# Mutating a minibinder against a methyltransferase domain protein

The target is the methyltransferase small domain-containing protein from Candidatus Cloacimonadota.

Target sequence: MPETTLDDLQYKDIHLRQNKRGYRSTEDSLILLYAIIKGLGFDYSGNAFEFGTGSGIISLLLAAKLKNITITAIEIQESLFGLAKENILRAGLEERIILIKADGRKIKEYFNPQKYDCAFANPPFFLKNSGKPSSSKEKLYARHELLCNMDDVLNSFEYVLKTKGVGFLIYPVERLDEFREKIRSLKRMKLFRIQFFKDIKHPGGTWKPSQNESDLSKCAQKSKLFVAEIKKHL

Starting binder: MESELRFPLRRLVRFFMSVDNNPAEALAALRRLMAYFAKNTPDEEAFEEAVGIMRIFFLIFGGSEEDFEEQLEEYRRIRRRYRRR

Folding the sequences together gives this model.
């Protein structure tokens, strides 16, 4: 394995910082990485799909630790695609991380169904729901969610996952109710578990659908982020 | 050195990618790296960022949150000694 992977990420540090303003942050990506590794284990062997890889950091770290994983990662934005490609090449992981420039809103035009054991995403989002974006940066972030909204992620997971396949995605707790409504409307996906996080320093509680709704609300009120683990049945 | 101290994420990502998956070895190496940050990171925000990242890595390699919290108190104690001017 190449020993210079951090230097590659350092070179592209500006893109990682750009995720702070309503994109996913690097901290969010590490939280998702934790949830994926705990769910899959270091000995996992399988074919994974990443929706919206950005700089490639999750796929890079996952492939570095899970030696038997193969990842197909998509990214629509040219600058992020180029960054991810450079990071993957410098890490020497190009044979295990297949990067594709693809529009995740049109996943069926690029991929056959039910080919992946696992899927994951740290999608971009915009939290200012009460008003229109007012700054150039806020307008940029709102446009990024138009390229990769929650429906796009969930429909892609349902499409690409094999039966019994598992998906992992991270969102702010403000989007929890929306997420739950959307997952219930999907015919083949079930919520398995929610893990809550206040931030990278303070992991929160875990909730499963068999538990009381009051427990869910209590965890959400104390948290900033959740990672949902969803499973494809049938 | 300054970029590593100001941007602990980069140093910690390099560690994560290169360290062995064996839990005992990974956790021991992680403890050594955190002790280094406690002694040598002048900026408190950079140190606290490192703490957050280290917590996640610690948990990934099978460490317990209880063990991490115990060691965090020692890291903070070490840091106070090395931050005296």
């Amino acid at each position: 394995m190449p020993e210079t992977t951090l230097d590659d990420l350092q070179y592209k540090d500006i893109h990682l910082r750009q995720n702070k303003r309503g994109y996913r942050s690097t901290e969010d990506s590490l939280i998702l990485l934790y949830a994926i590794i705990k769910g899959l284990g270091f000995d996992y062997s399988g074919n994974a799909f990443e929706f919206g890889t950005g700089s490639g950091i999750i796929s890079l770290l996952l492939a570095a630790k899970l030696k038997n994983i193969t990842i197909t990662a998509i990214e629509i934005q040219e600058s992020l695609f180029g960054l991810a490609k450079e990071n993957i090449l410098r890490a020497g992981l190009e044979e295990r991380i297949i990067l594709i420039k693809a529009d995740g809103r049109k996943i069926k035009e690029y991929f056959n169904p039910q080919k992946y054991d696992c899927a994951f995403a740290n999608p971009p989002f915009f939290l200012k729901n009460s008003g229109k974006p007012s700054s150039s940066k806020e307008k940029l972030y709102a446009r990024h969610e138009l390229l990769c909204n929650m429906d796009d992620v969930l429909n892609s997971f349902e499409y690409v996952l094999k039966t019994k396949g598992v998906g992992f995605l991270i969102y702010p707790v403000e989007r929890l109710d929306e997420f739950r409504e959307k997952i219930r409307s999907l015919k083949r996906m079930k919520l398995f578990r929610i893990q809550f996080f206040k931030d990278i320093k303070h992991p929160g509680g875990t909730w499963k659908p068999s538990q009381n709704e009051s427990d869910l609300s209590k965890c959400a009120q104390k948290s900033k982020l959740f990672v949902a683990e969803i499973k494809k049945h049938l | 050195m300054e970029s590593e101290l100001r941007f602990p994420l980069r140093r910690l990502v390099r560690f994560f990618m290169s360290v062995d998956n064996n839990p005992a070895e990974a956790l021991a190496a992680l403890r050594r790296l955190m002790a280094y940050f406690a002694k040598n990171t002048p900026d408190e925000e950079a140190f606290e960022e490192a703490v957050g990242i280290m917590r996640i890595f610690f948990l990934i390699f099978g460490g317990s949150e209880e063990d991490f919290e115990e060691q965090l108190e020692e890291y903070r104690r070490i840091r106070r000694r090395y931050r005296r001017r």

All structures and binding outcomes here are computed predictions, not assay measurements.

## Step 1: R11D, L12F, M17D, E65R

The binder's M17 rests against target L60, L61 and A64, its E65 grazes target P203, and its R11 and L12 make no steady contact. What happens when all four change?

Result: A large predicted loss, so the starting binder remains the working design. In a different pose, D17 forms a salt bridge with target K67. Aspartate probably suits methionine's hydrophobic patch poorly, though the other mutations may contribute.

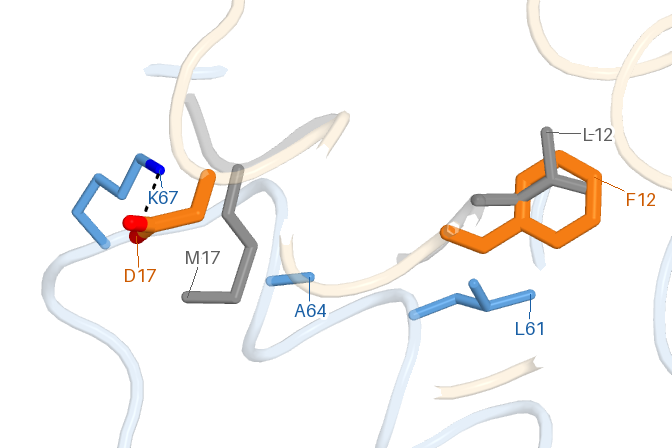
M17D and L12F near target L61, A64 and K67, with the old binder overlaid on the new pose (old side chains gray, new orange, target blue). Dashes in these pictures mark polar contacts in a single prediction; a bond that most other predictions lack is treated as absent in the text.

## Step 2: S3F, R14E, M17E, F57Y

Here M17 becomes glutamate. S3 and R14 have no steady partners, and F57 brushes target L30. How does this set fare?

Result: It is predicted to bind far more weakly. The pose changes, and E17 keeps target A64 but loses both leucines, again suggesting that this patch disfavors negative charge.

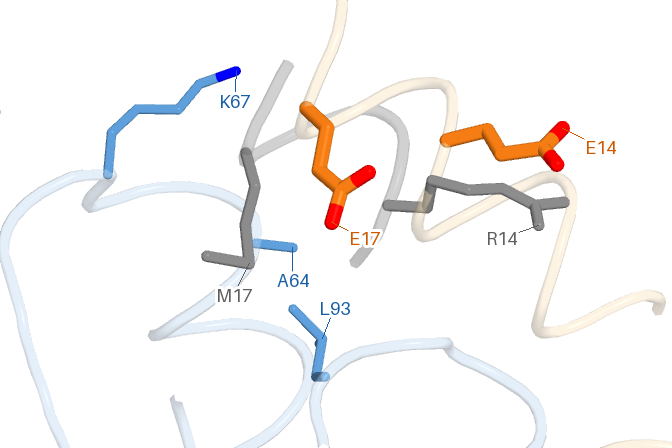
M17E and R14E near target A64, K67 and L93, with the old binder overlaid on the new pose.

## Step 3: L9E, R11A, E49S, E65N

L9 touches target T26, while E49 sits near the like-charged target E27. R11 and E65 make little or no contact. Does rearranging these charges matter?

Result: Predicted affinity is essentially unchanged, and the working design stays. Neither E9 nor S49 holds a steady contact. Relieved repulsion might offset lost packing, or both may matter little.

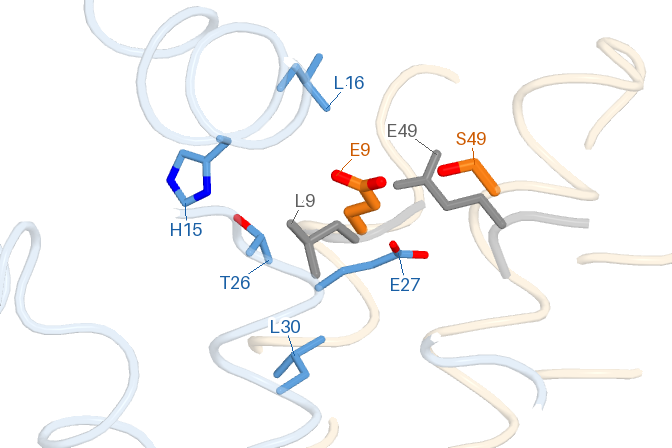
L9E and E49S near target T26, E27 and L30.

## Step 4: R14N, I56L

R14, in helix 1, has no steady partner, and I56, in helix 3, leans on target I200. What do asparagine and leucine do here?

Result: The pair is expected to enhance affinity and joins the working design. The pose shifts, letting N14 hydrogen-bond to target D13 and the backbone of target I14. L56 reaches target L30, I31 and Y34 as well as I200, and the binder's N-terminus gains backbone hydrogen bonds. Either mutation could be responsible.

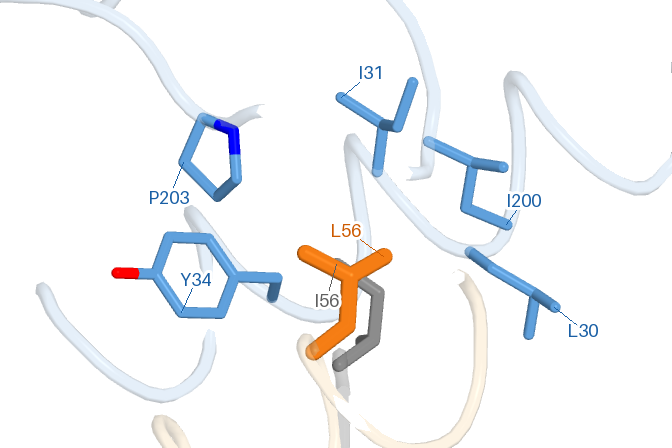
I56L among target L30, I31, Y34 and I200.

## Step 5: S18R, A24E, G52Y, L59D

S18 touches target Y11 and hydrogen-bonds to the target's K12 backbone. G52 skims target I200 and K201, L59 lies against target Y34, and A24 has no steady contact. Is there room for more bulk and charge?

Result: A predicted gain, and all four are carried forward. Y52 lies against target I31 and K198, hydrogen-bonding to the latter's backbone. D59 hydrogen-bonds to target Y34 and forms a salt bridge with target K38. R18 keeps serine's backbone bond, while E24 stays unengaged. Filling space at 52 and pairing charges at 59 plausibly help, but neither is tested alone.

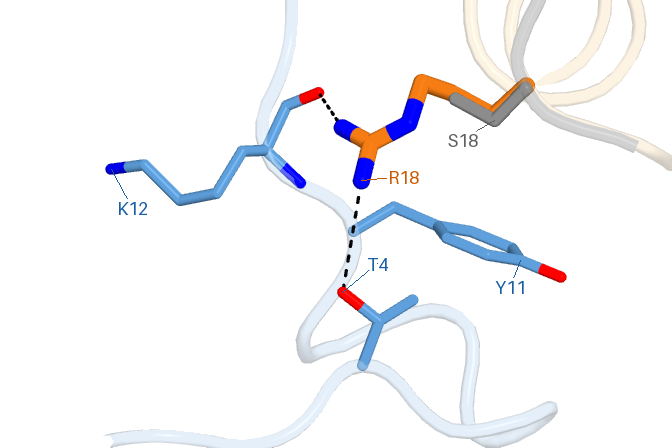
S18R beside target Y11 and K12.

## Step 6: F16L, M17L

In helix 1, F16 nestles among target L33, I37, L61 and K65, and M17 among target I14, L60, L61 and A64. Can leucines stand in?

Result: Modelled binding is about level, and the pair is not adopted. L16 retains only a backbone hydrogen bond to target K65, while L17 keeps most of methionine's partners. New contacts elsewhere may compensate for the missing ring.

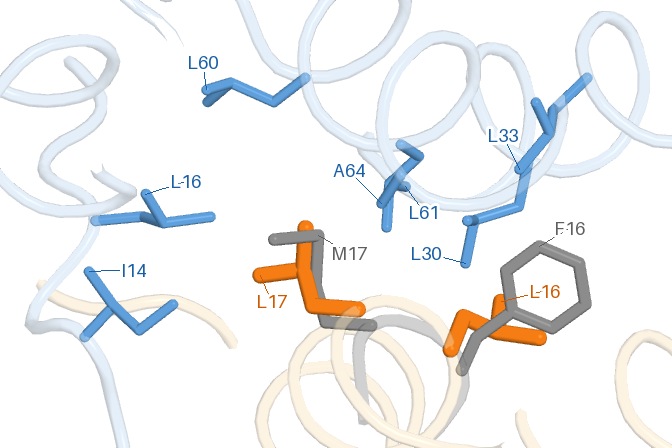
F16L and M17L near target I14, L33, L60 and L61.

## Step 7: E49R, L56D

E49 still neighbors target E27, and L56 sits against target I31, Y34 and P203. What follows from reversing one charge and adding another?

Result: By the model, the variant is much less likely to bind, and it cannot be placed reliably. The likeliest cause is a carboxylate in leucine's largely nonpolar site, where shedding water would be costly.

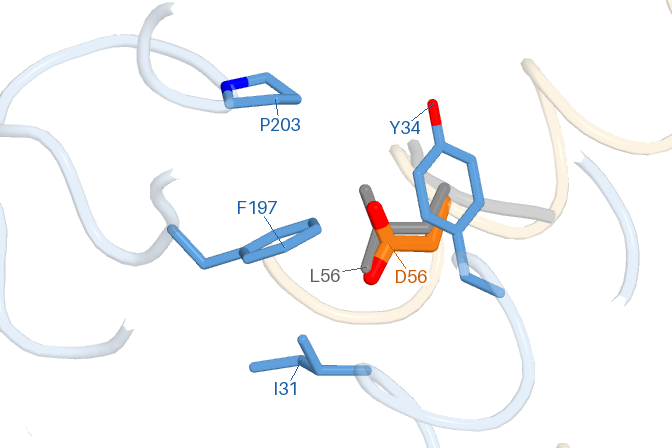
L56D, overlaid on the earlier pose, near target I31, Y34 and P203.

## Step 8: L56I, F61H

L56 returns to isoleucine, and F61, which contacts target F42, becomes histidine. Are these similar shapes interchangeable?

Result: Together they are expected to reduce affinity sharply. The pose shifts: I56 meets target L30, Y34 and I200, H61 trades target F42 for a hydrogen bond to target K65, and helix 1 loses contacts. Isoleucine's different branching, histidine's polarity or both may be at fault.

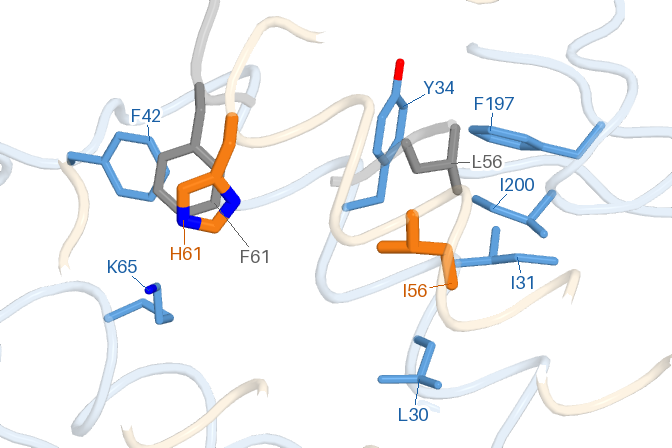
L56I and F61H near target L30, Y34, F42 and K65.

## Step 9: S3E, E4D, F16E, R55Q

F16 occupies the hydrophobic patch around target L33 and L61. S3 grazes target L16, R55 skims target K201 to P203, and E4 lacks a steady partner. How does a more acidic binder do?

Result: Predicted binding falls steeply, leaving no dependable pose. Since leucine is tolerated at 16 in step 6, burying a charge there seems a likelier problem than losing the ring.

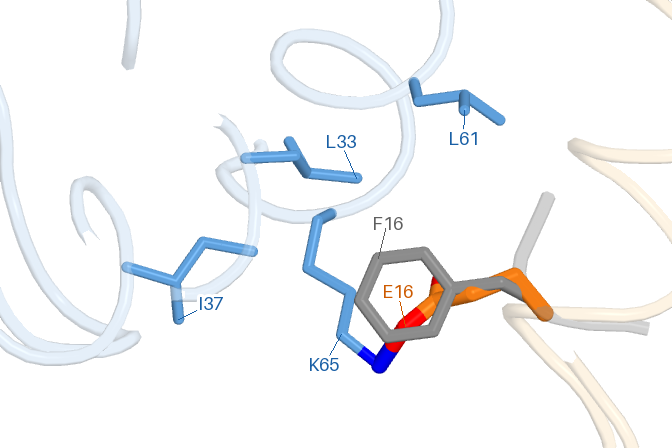
F16E near target L33, I37, L61 and K65.

## Step 10: E4K, L9A, F61I, E69Q

L9 meets target T26, F61 meets target F42, E69 brushes target H202, and E4 is unengaged. What if both hydrophobic residues shrink and both acids go?

Result: The predicted loss is large, and the binder's placement is uncertain. Position 9 tolerates change in step 3, on an earlier design, so suspicion falls tentatively on losing the aromatic ring at 61.

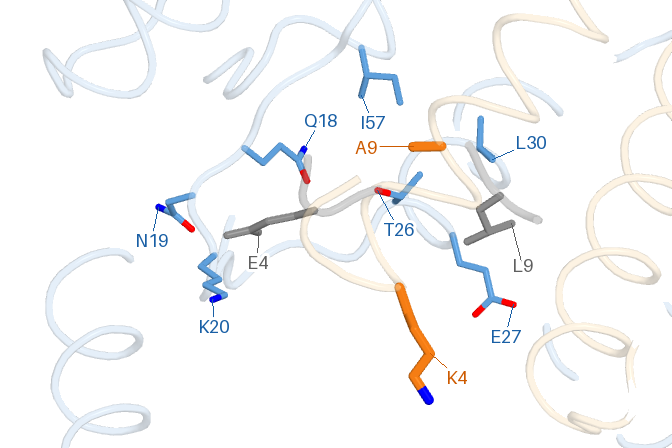
E4K and L9A, overlaid on the earlier pose, near target K20, T26 and E27.

## Step 11: S3D, E4Y, N21Y, I53E

The loop residue N21 touches target F42 and hydrogen-bonds to target K65. I53 lies against target E27 and L30, while S3 and E4 are peripheral. Does the interface accommodate these tyrosines and acids?

Result: Binding is predicted to be far weaker, with no trustworthy pose. Tyrosine may break N21's hydrogen bonds, and E53 could be repelled by target E27.

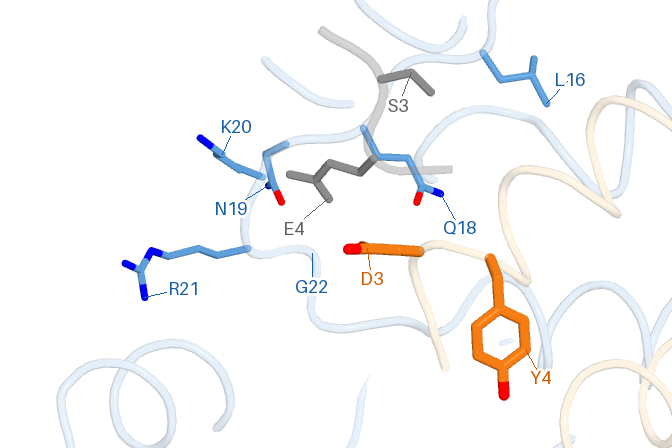
E4Y and S3D, overlaid on the earlier pose, near target L16, Q18 and K20.

## Step 12: L5Y, R32K, L56F, D59A

L5 contacts target L16 and T26, and R32 grazes target L6. L56 and D59 both engage target Y34, with D59 also pairing with target K38. What comes of replacing all four?

Result: The model rates binding much less likely and settles on no clear arrangement. Alanine cannot make D59's polar bonds, and phenylalanine may crowd position 56, though neither effect is isolated.

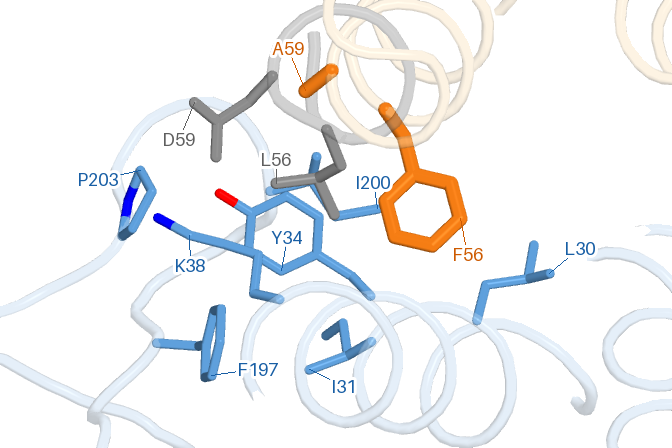
L56F and D59A near target I31, Y34 and K38.

## Step 13: V13A, I53M

V13 tucks against target L30, I57 and L61, and I53 also touches target L30. Can one shrink while the other lengthens?

Result: Expected affinity drops substantially. In a shifted pose, A13 only skims target L9, whereas M53 keeps isoleucine's partners and adds target I31. That points toward valine's lost hydrophobic packing as the cause.

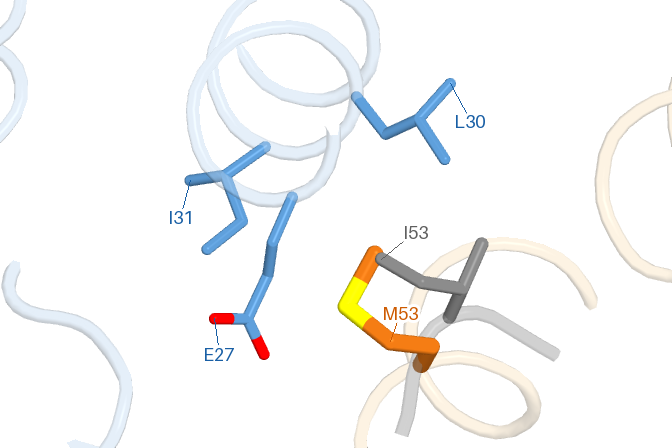
I53M beside target E27, L30 and I31.

## Step 14: E4Q, I53G

The unengaged E4 loses its charge, and I53 loses the side chain facing target E27 and L30. What is the net effect?

Result: A large predicted loss. The binder shifts, and although Q4 finds target T5, N19 and K20, V13 leaves target I57 and L61. Glycine probably removes useful packing and may loosen helix 3.

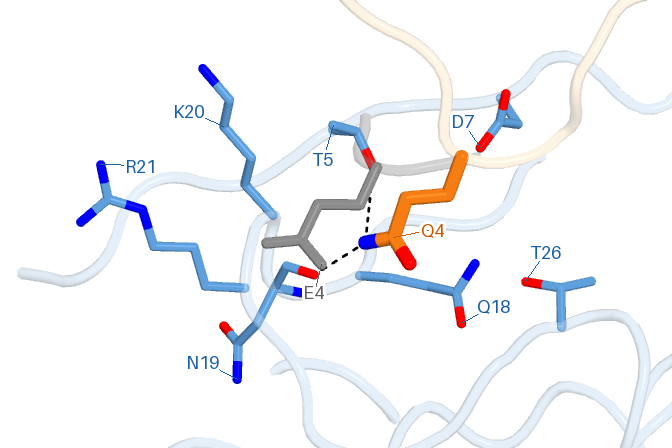
E4Q near target T5, N19 and K20.

## Step 15: Y36L, Y52I

Y36, in helix 2, lightly touches target L9, while Y52 engages target I31 and K198. Can aliphatic side chains replace these tyrosines?

Result: The variant is predicted to bind much more weakly. L36 meets target L6, and I52 contacts target I200 and K201 without the hydrogen bond to the target's K198 backbone. Tyrosine's reach and hydroxyl at 52 may be what is missing.

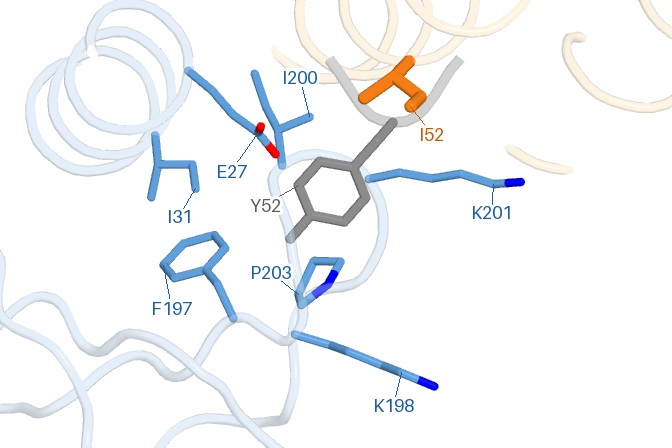
Y52I near target I31, K198, I200 and K201.

## The final design: R14N, S18R, A24E, G52Y, I56L, L59D

The best design by prediction combines the mutations of steps 4 and 5: MESELRFPLRRLVNFFMRVDNNPEEALAALRRLMAYFAKNTPDEEAFEEAVYIMRLFFDIFGGSEEDFEEQLEEYRRIRRRYRRR

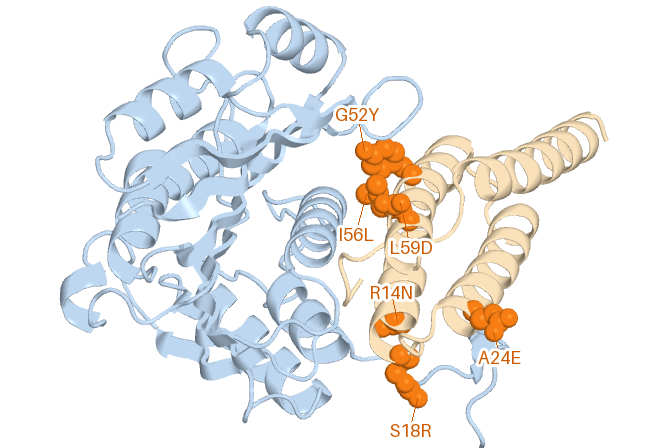
The final complex, with the target pale blue, the binder pale orange and mutated side chains as orange spheres.

## What this target wants

The predictions favor a hydrophobic face built from binder helices 1 and 3. V13, F16 and M17 cover the patch around target L61, with leucines tolerated at 16 and 17. I53 and L56 cover target L30, I31 and Y34, while I60 and F61 meet target F42.

Around that core, they favor side chains with specific polar partners: N14 with target D13, N21 with target K65, Y52 with the target's K198 backbone, and D59 with target Y34 and K38.

They disfavor variants that put acids at binder positions 16, 17, 53 or 56, trim 13 or 53 to tiny residues, or replace Y52, L56 or F61. Because every step changes several residues, these preferences for individual positions remain inferences.